Mutating a nanobody against an AB hydrolase-1 domain-containing protein

The surface covered by this nanobody lies near the C-terminus of an AB hydrolase-1 domain-containing protein, and takes in a helix, the strand that follows it and part of another helix. All structures and binding outcomes here were computed rather than measured.

Target sequence: MLSFFVASSADGRVRVRHGYFGQIPETLRTRLSVRVAGTGPDVVLIHGLGASSRYFTPLAQELSRDHRVIVPELPGHGKNMDDGRPVSVARFAHEVSLALRTLNVKDAVILGHSMGAQVSIEIARSRPELLKHLIIAAPAVNDREDTLFRQARRLLQDFPHELNAVKAILLVDYLRCGIPWWAKSCAQMLDYPTIDYLGSVPVPVDVVCGTKDSLSPPDFGLRLVADAPNAKLSVFEDAAHGFNYSHFEQLAQLVRAAG

Starting nanobody: QVQLQESGGGLVQAGGSLRLSCAASGRTDSIVLMGWFRQAPGKEREFVAAIFWDDDEKKYVDSVKGRFTISRDNSKNTVYLEMNSLKPEDTAVYYCGAFALERRGNGIYQVYKYWGQGTQVTVSS

Here is the predicted structure of the unmutated complex.
């Protein structure tokens, strides 16, 4: 299924119809591409900056054995078209929330990776009825004096530690995202107050960090949980930033413990 | 379990100094980080300072840099917060926190948080 319509309206929405493991039905209020697999309790997997649903494939396949796994693609990522509207974490959260409501998601475990962690925090704050548990894996850092250039450099420093399959997926996804949209999204990621907002999440939170992750190191995870009584920190040994792919079994274990 | 006992709080005039102490007991061999957090009335608990157990790396919130110093004793079971040039804005209950690492298997470690009872610091103008 290809995207076949984009339009602006007075409310500023962009409409895109997609196939998925299936298609969002025509009556949906959202225009996001969403992949769905399996049956059972709801699990939502939200990807990060420049990525797509593709690097969640091993985790989604594993969880689909006993869950309905829902993997949306953010505006301007994967096969979704950039519509020129302003980028923000709040917009991404709103668009994902609409797709989840259309799919009748309730009481889900939501897992967000990297920038997807920020999107997931925003969903949990604004629409707590959608989830019972939040997992934020390798959450995007907002407590450094980082620029777009430094973020790009940190990605290059992380890259040698990633599996070849992850490298191949991310290279294609970054090319599809393109530099202008990547830069706009990165700026919004750096501006989102992750530490301040995590304490207002009204459901249990698991923070997950990897020992080889230079983009989201364990000491950032410690700061996140320090004054968030609803949050716990887990650390994965020998895990680089893309551990949602390489350590999918350990993440599946956490999802199942939450359900 | 890790148990924490704070001491050293009190009333002090602006510009004054206080030293807080936090003694850890129980399973202290699992501690990876200890620190100080504070909560003013009607506000969220906020991070103040932390010290990592293995290399003594120290971190501070910007508002206290240059005024507060975190340290620990030779036994590594007690941490201190030296608070100098105190301001009325520093008035809060100060909590000692300890973060302890537990092995969960399958390459997973989990960090548990333990808190002291808190000690009041009041800075009068």
């Amino acid at each position: 299924m290809l995207s076949f319509f984009v339009a602006s309206s007075a409310d500023g929405r962009v409409r895109v119809r997609h196939g998925y493991f299936g298609q969002i039905p025509e009556t949906l209020r959202t225009r996001l591409s969403v992949r769905v697999a399996g049956t059972g309790p709801d699990v939502v997997l939200i990807h990060g900056l420049g990525a797509s649903s593709r690097y969640f494939t091993p985790l989604a396949q594993e969880l689909s054995r006993d869950h309905r796994v829902i993997v949306p693609e953010l505006p301007g990522h994967g096969k979704n078209m950039d519509d020129g509207r302003p980028v923000s974490v709040a917009r991404f959260a709103h668009e994902v929330s609409l797709a989840l409501r259309t799919l009748n998601v309730k009481d889900a475990v939501i897992l967000g990776h990297s920038m997807g962690a920020q999107v997931s925090i925003e969903i949990a704050r604004s629409r707590p009825e959608l989830l019972k548990h939040l997992i934020i894996a390798a959450p995007a850092v907002n407590d450094r004096e980082d620029t777009l250039f430094r973020q790009a450099r940190r990605l290059l420093q992380d890259f040698p530690h990633e599996l070849n399959a992850v490298k191949a997926i991310l290279l294609v996804d970054y090319l599809r995202c393109g530099i202008p949209w990547w830069a706009k999204s990165c700026a919004q990621m750096l501006d989102y107050p992750t530490i301040d907002y995590l304490g207002s999440v009204p459901v249990p939170v698991d923070v997950v960090c990897g020992t080889k992750d230079s983009l989201s190191p364990p000491d950032f995870g410690l700061r996140l949980v320090a004054d968030a009584p609803n949050a716990k920190l887990s650390v994965f040994e020998d895990a680089a930033h893309g551990f949602n792919y390489s350590h999918f079994e350990q993440l599946a274990q956490l999802v199942r413990a939450a359900g | 379990q890790v148990q924490l006992q704070e001491s050293g709080g009190g009333l002090v005039q602006a510009g004054g100094s206080l030293r807080l102490s936090c003694a850890a007991s129980g399973r202290t061999d699992s501690i990876v980080l200890m620190g100080w957090f504070r909560q003013a009335p009607g506000k969220e608990r906020e991070f103040v300072a932390a010290i990592f157990w293995d290399d003594d790396e120290k971190k501070y919130v910007d508002s206290v840099k240059g005024r507060f110093t975190i340290s620990r004793d030779n036994s590594k079971n007690t941490v201190y917060l030296e608070m100098n040039s105190l301001k009325p804005e520093d008035t809060a209950v100060y909590y000692c926190g300890a973060f302890a690492l537990e092995r969960r298997g399958n390459g997973i470690y989990q960090v548990y948080k333990y808190w002291g009872q808190g000690t009041q610091v009041t800075v009068s103008s």

Residues are numbered sequentially along each chain, without an antibody numbering scheme. Each variant was compared with its parent, the best design up to that point.

The first variant carried F99K in CDR3, where the phenylalanine had packed against target residues L222, V225 and A226. Predicted binding was far weaker. No reliable binding mode emerged, probably because a charged lysine was a poor substitute for an aromatic ring on this nonpolar helix face.

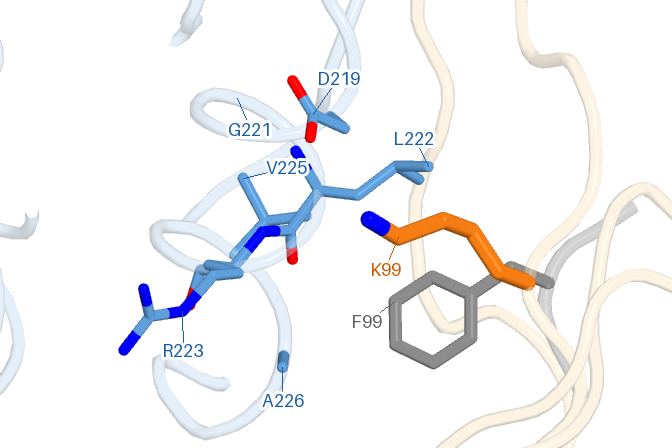
F99K laid onto the parent's pose near target L222, V225 and A226, with the old side chain gray, the new one orange and target residues blue. Only one of the repeated predictions is pictured each time, with dashes for its possible hydrogen bonds; only those that persist from model to model count as bonds in the text.

Y109L altered a CDR3 residue whose backbone hydrogen-bonded to that of target V235. Predicted affinity was essentially unchanged, and the parent was retained. Leucine kept the bond and packed against V235 and E237, while nanobody R103 gained a salt bridge to E237. A backbone bond needs no particular side chain, which may explain the tolerance.

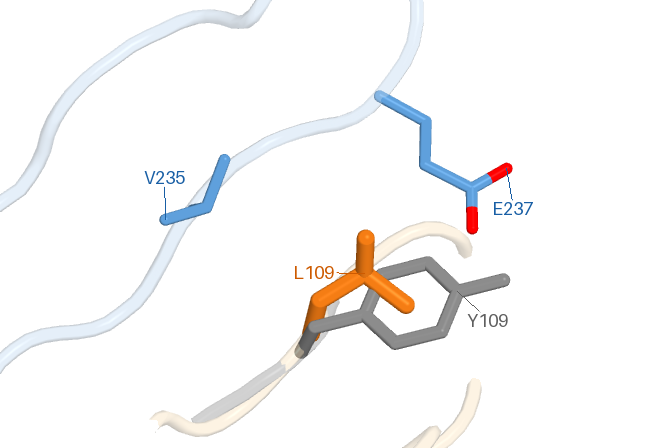
Y109L beside target V235 and E237.

N106S and I108K were made together in CDR3. N106 had hydrogen-bonded to target Q253, and I108 had rested against F236 and Q250. The variant underperformed badly in silico and could not be placed with confidence. Serine may have been too short to reach Q253, or lysine too polar beside F236.

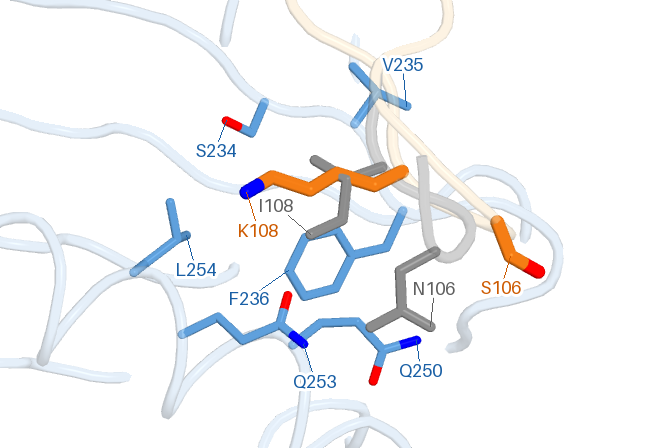
I108K and N106S near target F236, Q250 and Q253.

N106S was then paired with K113R. The CDR3 lysine had lain against target V225 and hydrogen-bonded to the backbone of V225 and A228. Predicted affinity was lower, and the pose was uncertain. Both variants containing N106S had lost ground, although neither tested it alone.

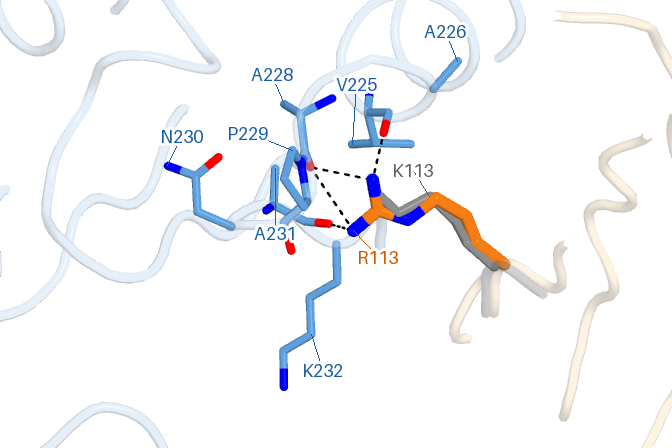
K113R near target V225, A228 and A231.

Another variant combined L33D in CDR1 with I108L. L33 had touched target L222, and I108 had touched F236 and Q250. This pair was predicted to bind far more weakly, with no dependable pose. Burying a carboxylate against L222 would be costly, though the different branching of leucine at 108 could also have mattered.

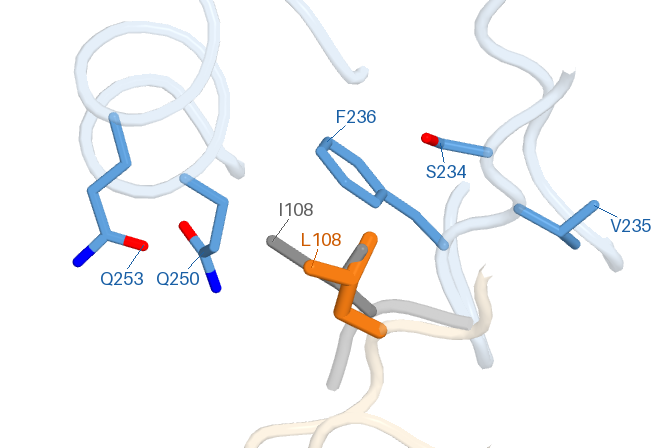
I108L near target F236 and Q250.

L33M changed the same CDR1 contact with target L222, this time alone. It outperformed the parent by a wide margin in silico and became the new parent. Methionine still packed against L222, so the contacts did not explain the gain. Its flexible, unbranched side chain may simply have fitted better.

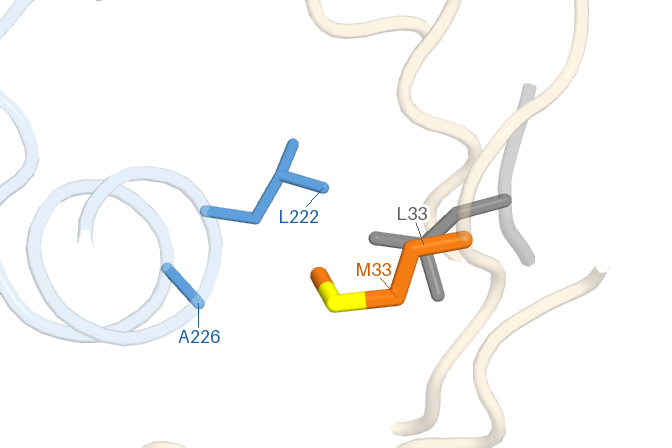
L33M beside target L222 and A226.

F99V and L101W came next, both in CDR3. F99 had covered target L222, V225 and A226, whereas L101 had only grazed V235. Predicted binding was much weaker, and the model settled on no clear arrangement. Valine may have left the helix underpacked, or tryptophan may have crowded the strand.

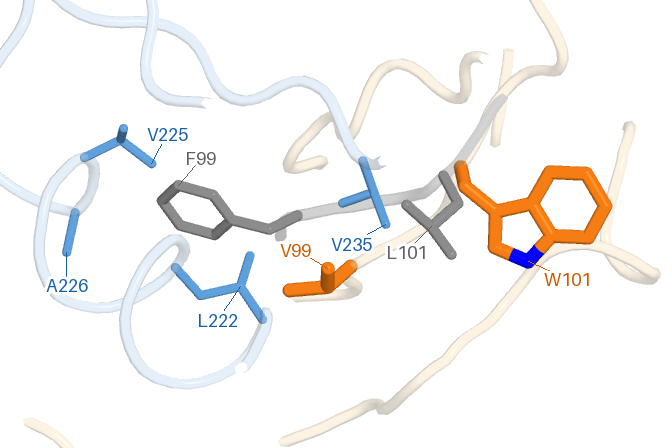
F99V and L101W near target L222, V225, A226 and V235.

V32A in CDR1 was combined with K113R. V32 had packed against target L222, while K113, in this parent, touched V225 and hydrogen-bonded to the backbone of V225, A228 and A231. Predicted affinity was higher, and both mutations were carried forward. Alanine only brushed L222, arginine kept the hydrogen bonds without the V225 packing, and nanobody L101 settled against V235. Arginine is well suited to the exposed carbonyls at a helix end, but it had also appeared in a losing pair, and neither mutation could be credited separately.

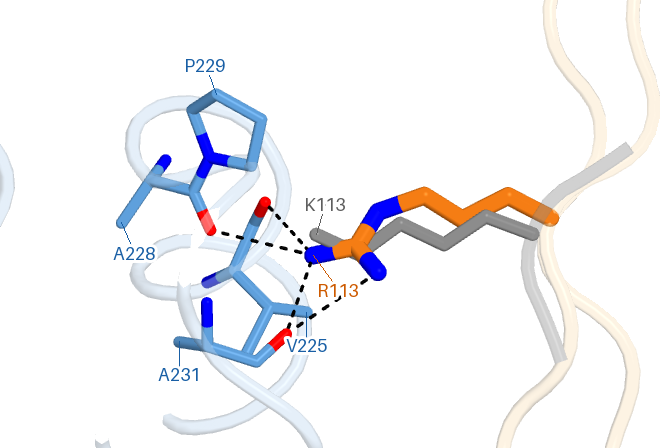
K113R beside target V225, A228, P229 and A231.

Y109L was tried on this parent, where the tyrosine touched target E237 as well as bonding to the V235 backbone. Predicted binding stayed about level, so the mutation was not adopted. Leucine preserved both interactions and added packing on V235, and nanobody R113 met P229. Extra contacts did not necessarily mean higher predicted affinity.

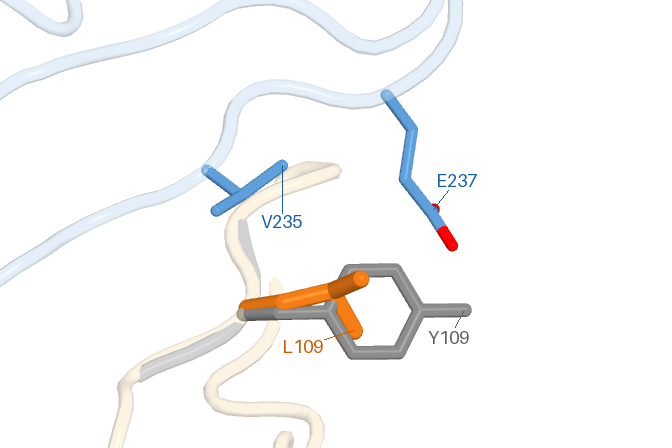
Y109L next to target V235 and E237.

F52K in CDR2 accompanied I108F. F52 had lain against target D219 and L222, and I108 against F236 and Q250. The variant was predicted to bind much more weakly. Lysine left L222 and scarcely reached D219, while F108 packed on S234 and F236 but no longer on Q250. Nanobody N106 and Y109 gained hydrogen bonds, yet L101 lost its packing on V235 and V111 its packing on L222. The lost nonpolar contacts probably outweighed the polar gains.

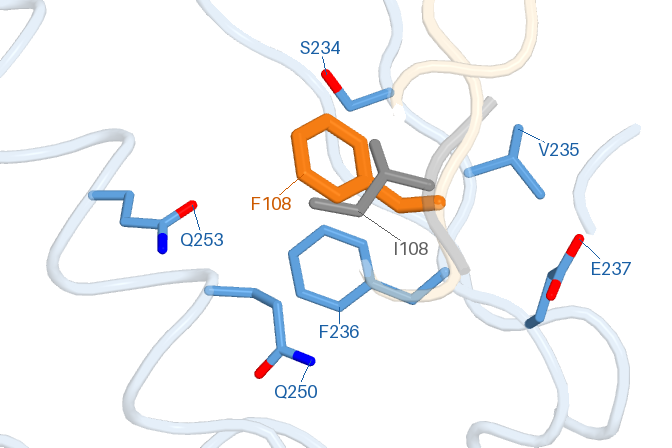
I108F near target S234, F236 and Q250.

I108V and Y109L changed neighboring residues, the first touching target F236 and Q250, the second V235 and E237. Predicted affinity hardly moved, and the parent stayed. Valine kept both of isoleucine's partners, and leucine behaved as before. A smaller beta-branched side chain apparently sufficed at 108.

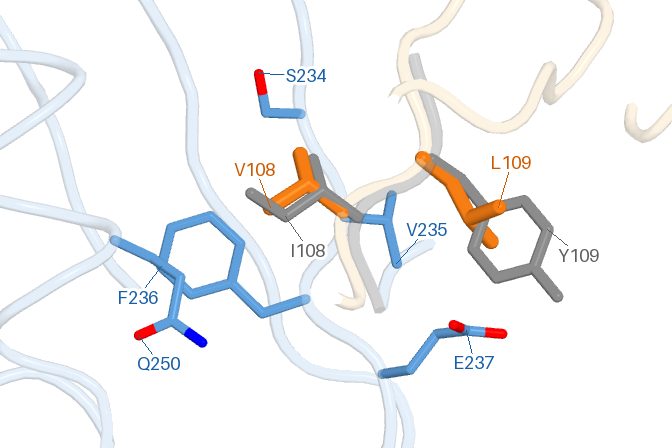
I108V and Y109L along target V235, F236, E237 and Q250.

F52I was paired with R113D. F52 had packed against target D219 and L222, and R113 had bonded to the backbone of V225, A228 and A231. Predicted binding fell sharply. Isoleucine retained both partners, but aspartate made no lasting contact, and nanobody F99 lost touch with L222. Aspartate cannot donate side-chain hydrogen bonds to carbonyls, a plausible cause, although F52I may have contributed.

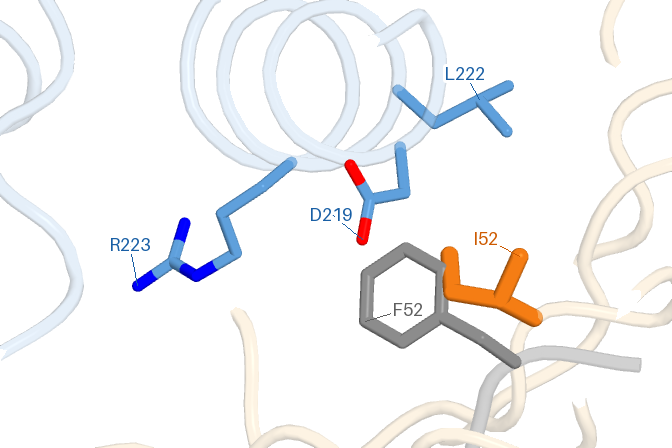
F52I beside target D219, L222 and R223.

M33S and F99Y both altered residues packed against target L222, with F99 also covering V225 and A226. This variant fell far below the parent in silico and yielded no trustworthy pose. Each mutation brought a hydroxyl to a nonpolar patch, and serine also removed bulk, so either could have been responsible.

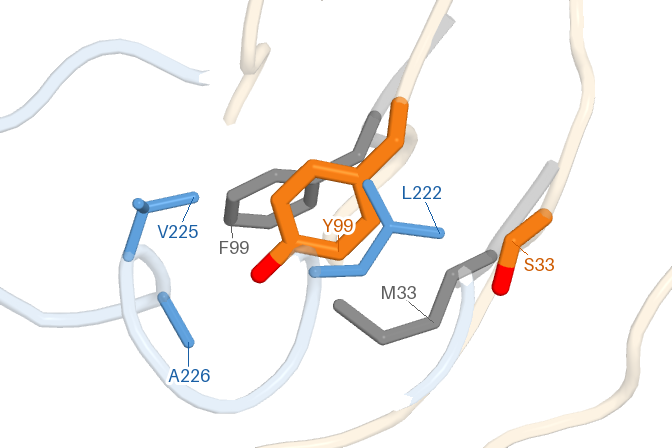
M33S and F99Y near target L222, V225 and A226.

D55N in CDR2 was combined with I108V. D55 had sat close to the like-charged target D219, and I108 had packed on F236 and Q250. The variant was predicted to bind more tightly and replaced the parent. N55 hydrogen-bonded to D219, while valine kept the existing packing. Trading repulsion for a hydrogen bond was a plausible reason, since I108V with Y109L had been neutral, but D55N was never tested alone.

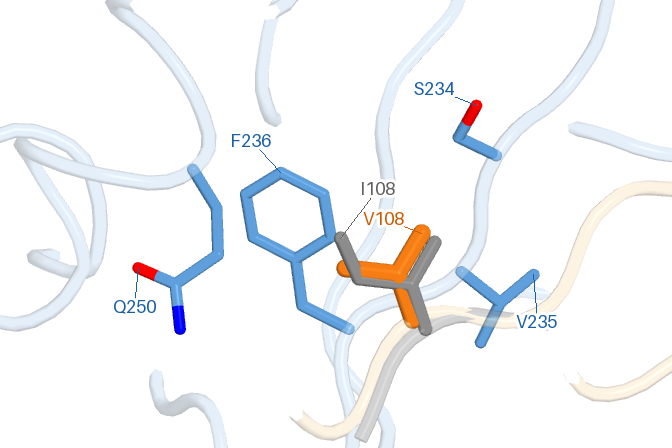
I108V beside target F236 and Q250.

This was the best design overall, carrying V32A, L33M, D55N, I108V and K113R. It had a confidently modelled interface and far higher predicted affinity than the starting nanobody.

Final nanobody: QVQLQESGGGLVQAGGSLRLSCAASGRTDSIAMMGWFRQAPGKEREFVAAIFWDNDEKKYVDSVKGRFTISRDNSKNTVYLEMNSLKPEDTAVYYCGAFALERRGNGVYQVYRYWGQGTQVTVSS

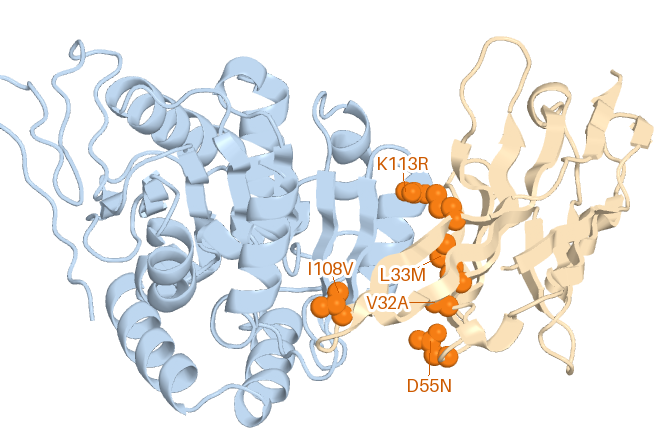
The final complex, with the target pale blue, the nanobody pale orange and side chains that differ from the start as orange spheres.

The predictions favor nonpolar cover for target L222, V225 and A226, with methionine at nanobody position 33 and phenylalanine at 52 and 99. Charged, hydroxyl-bearing or smaller replacements there are expected to hurt, though most were tested only in pairs. Along the target strand, the favored designs kept backbone bonds from nanobody 107, 109 and 111 to E237, V235 and L233. Position 109 accepted tyrosine or leucine, while 108, facing F236, did best with isoleucine or valine.

At the edges, the predictions favor keeping N106, placing a neutral hydrogen-bond donor at 55 beside target D219, and offering a long basic side chain at 113 to the backbone of V225, A228 and A231. Acidic side chains at 55 and 113 appear best avoided.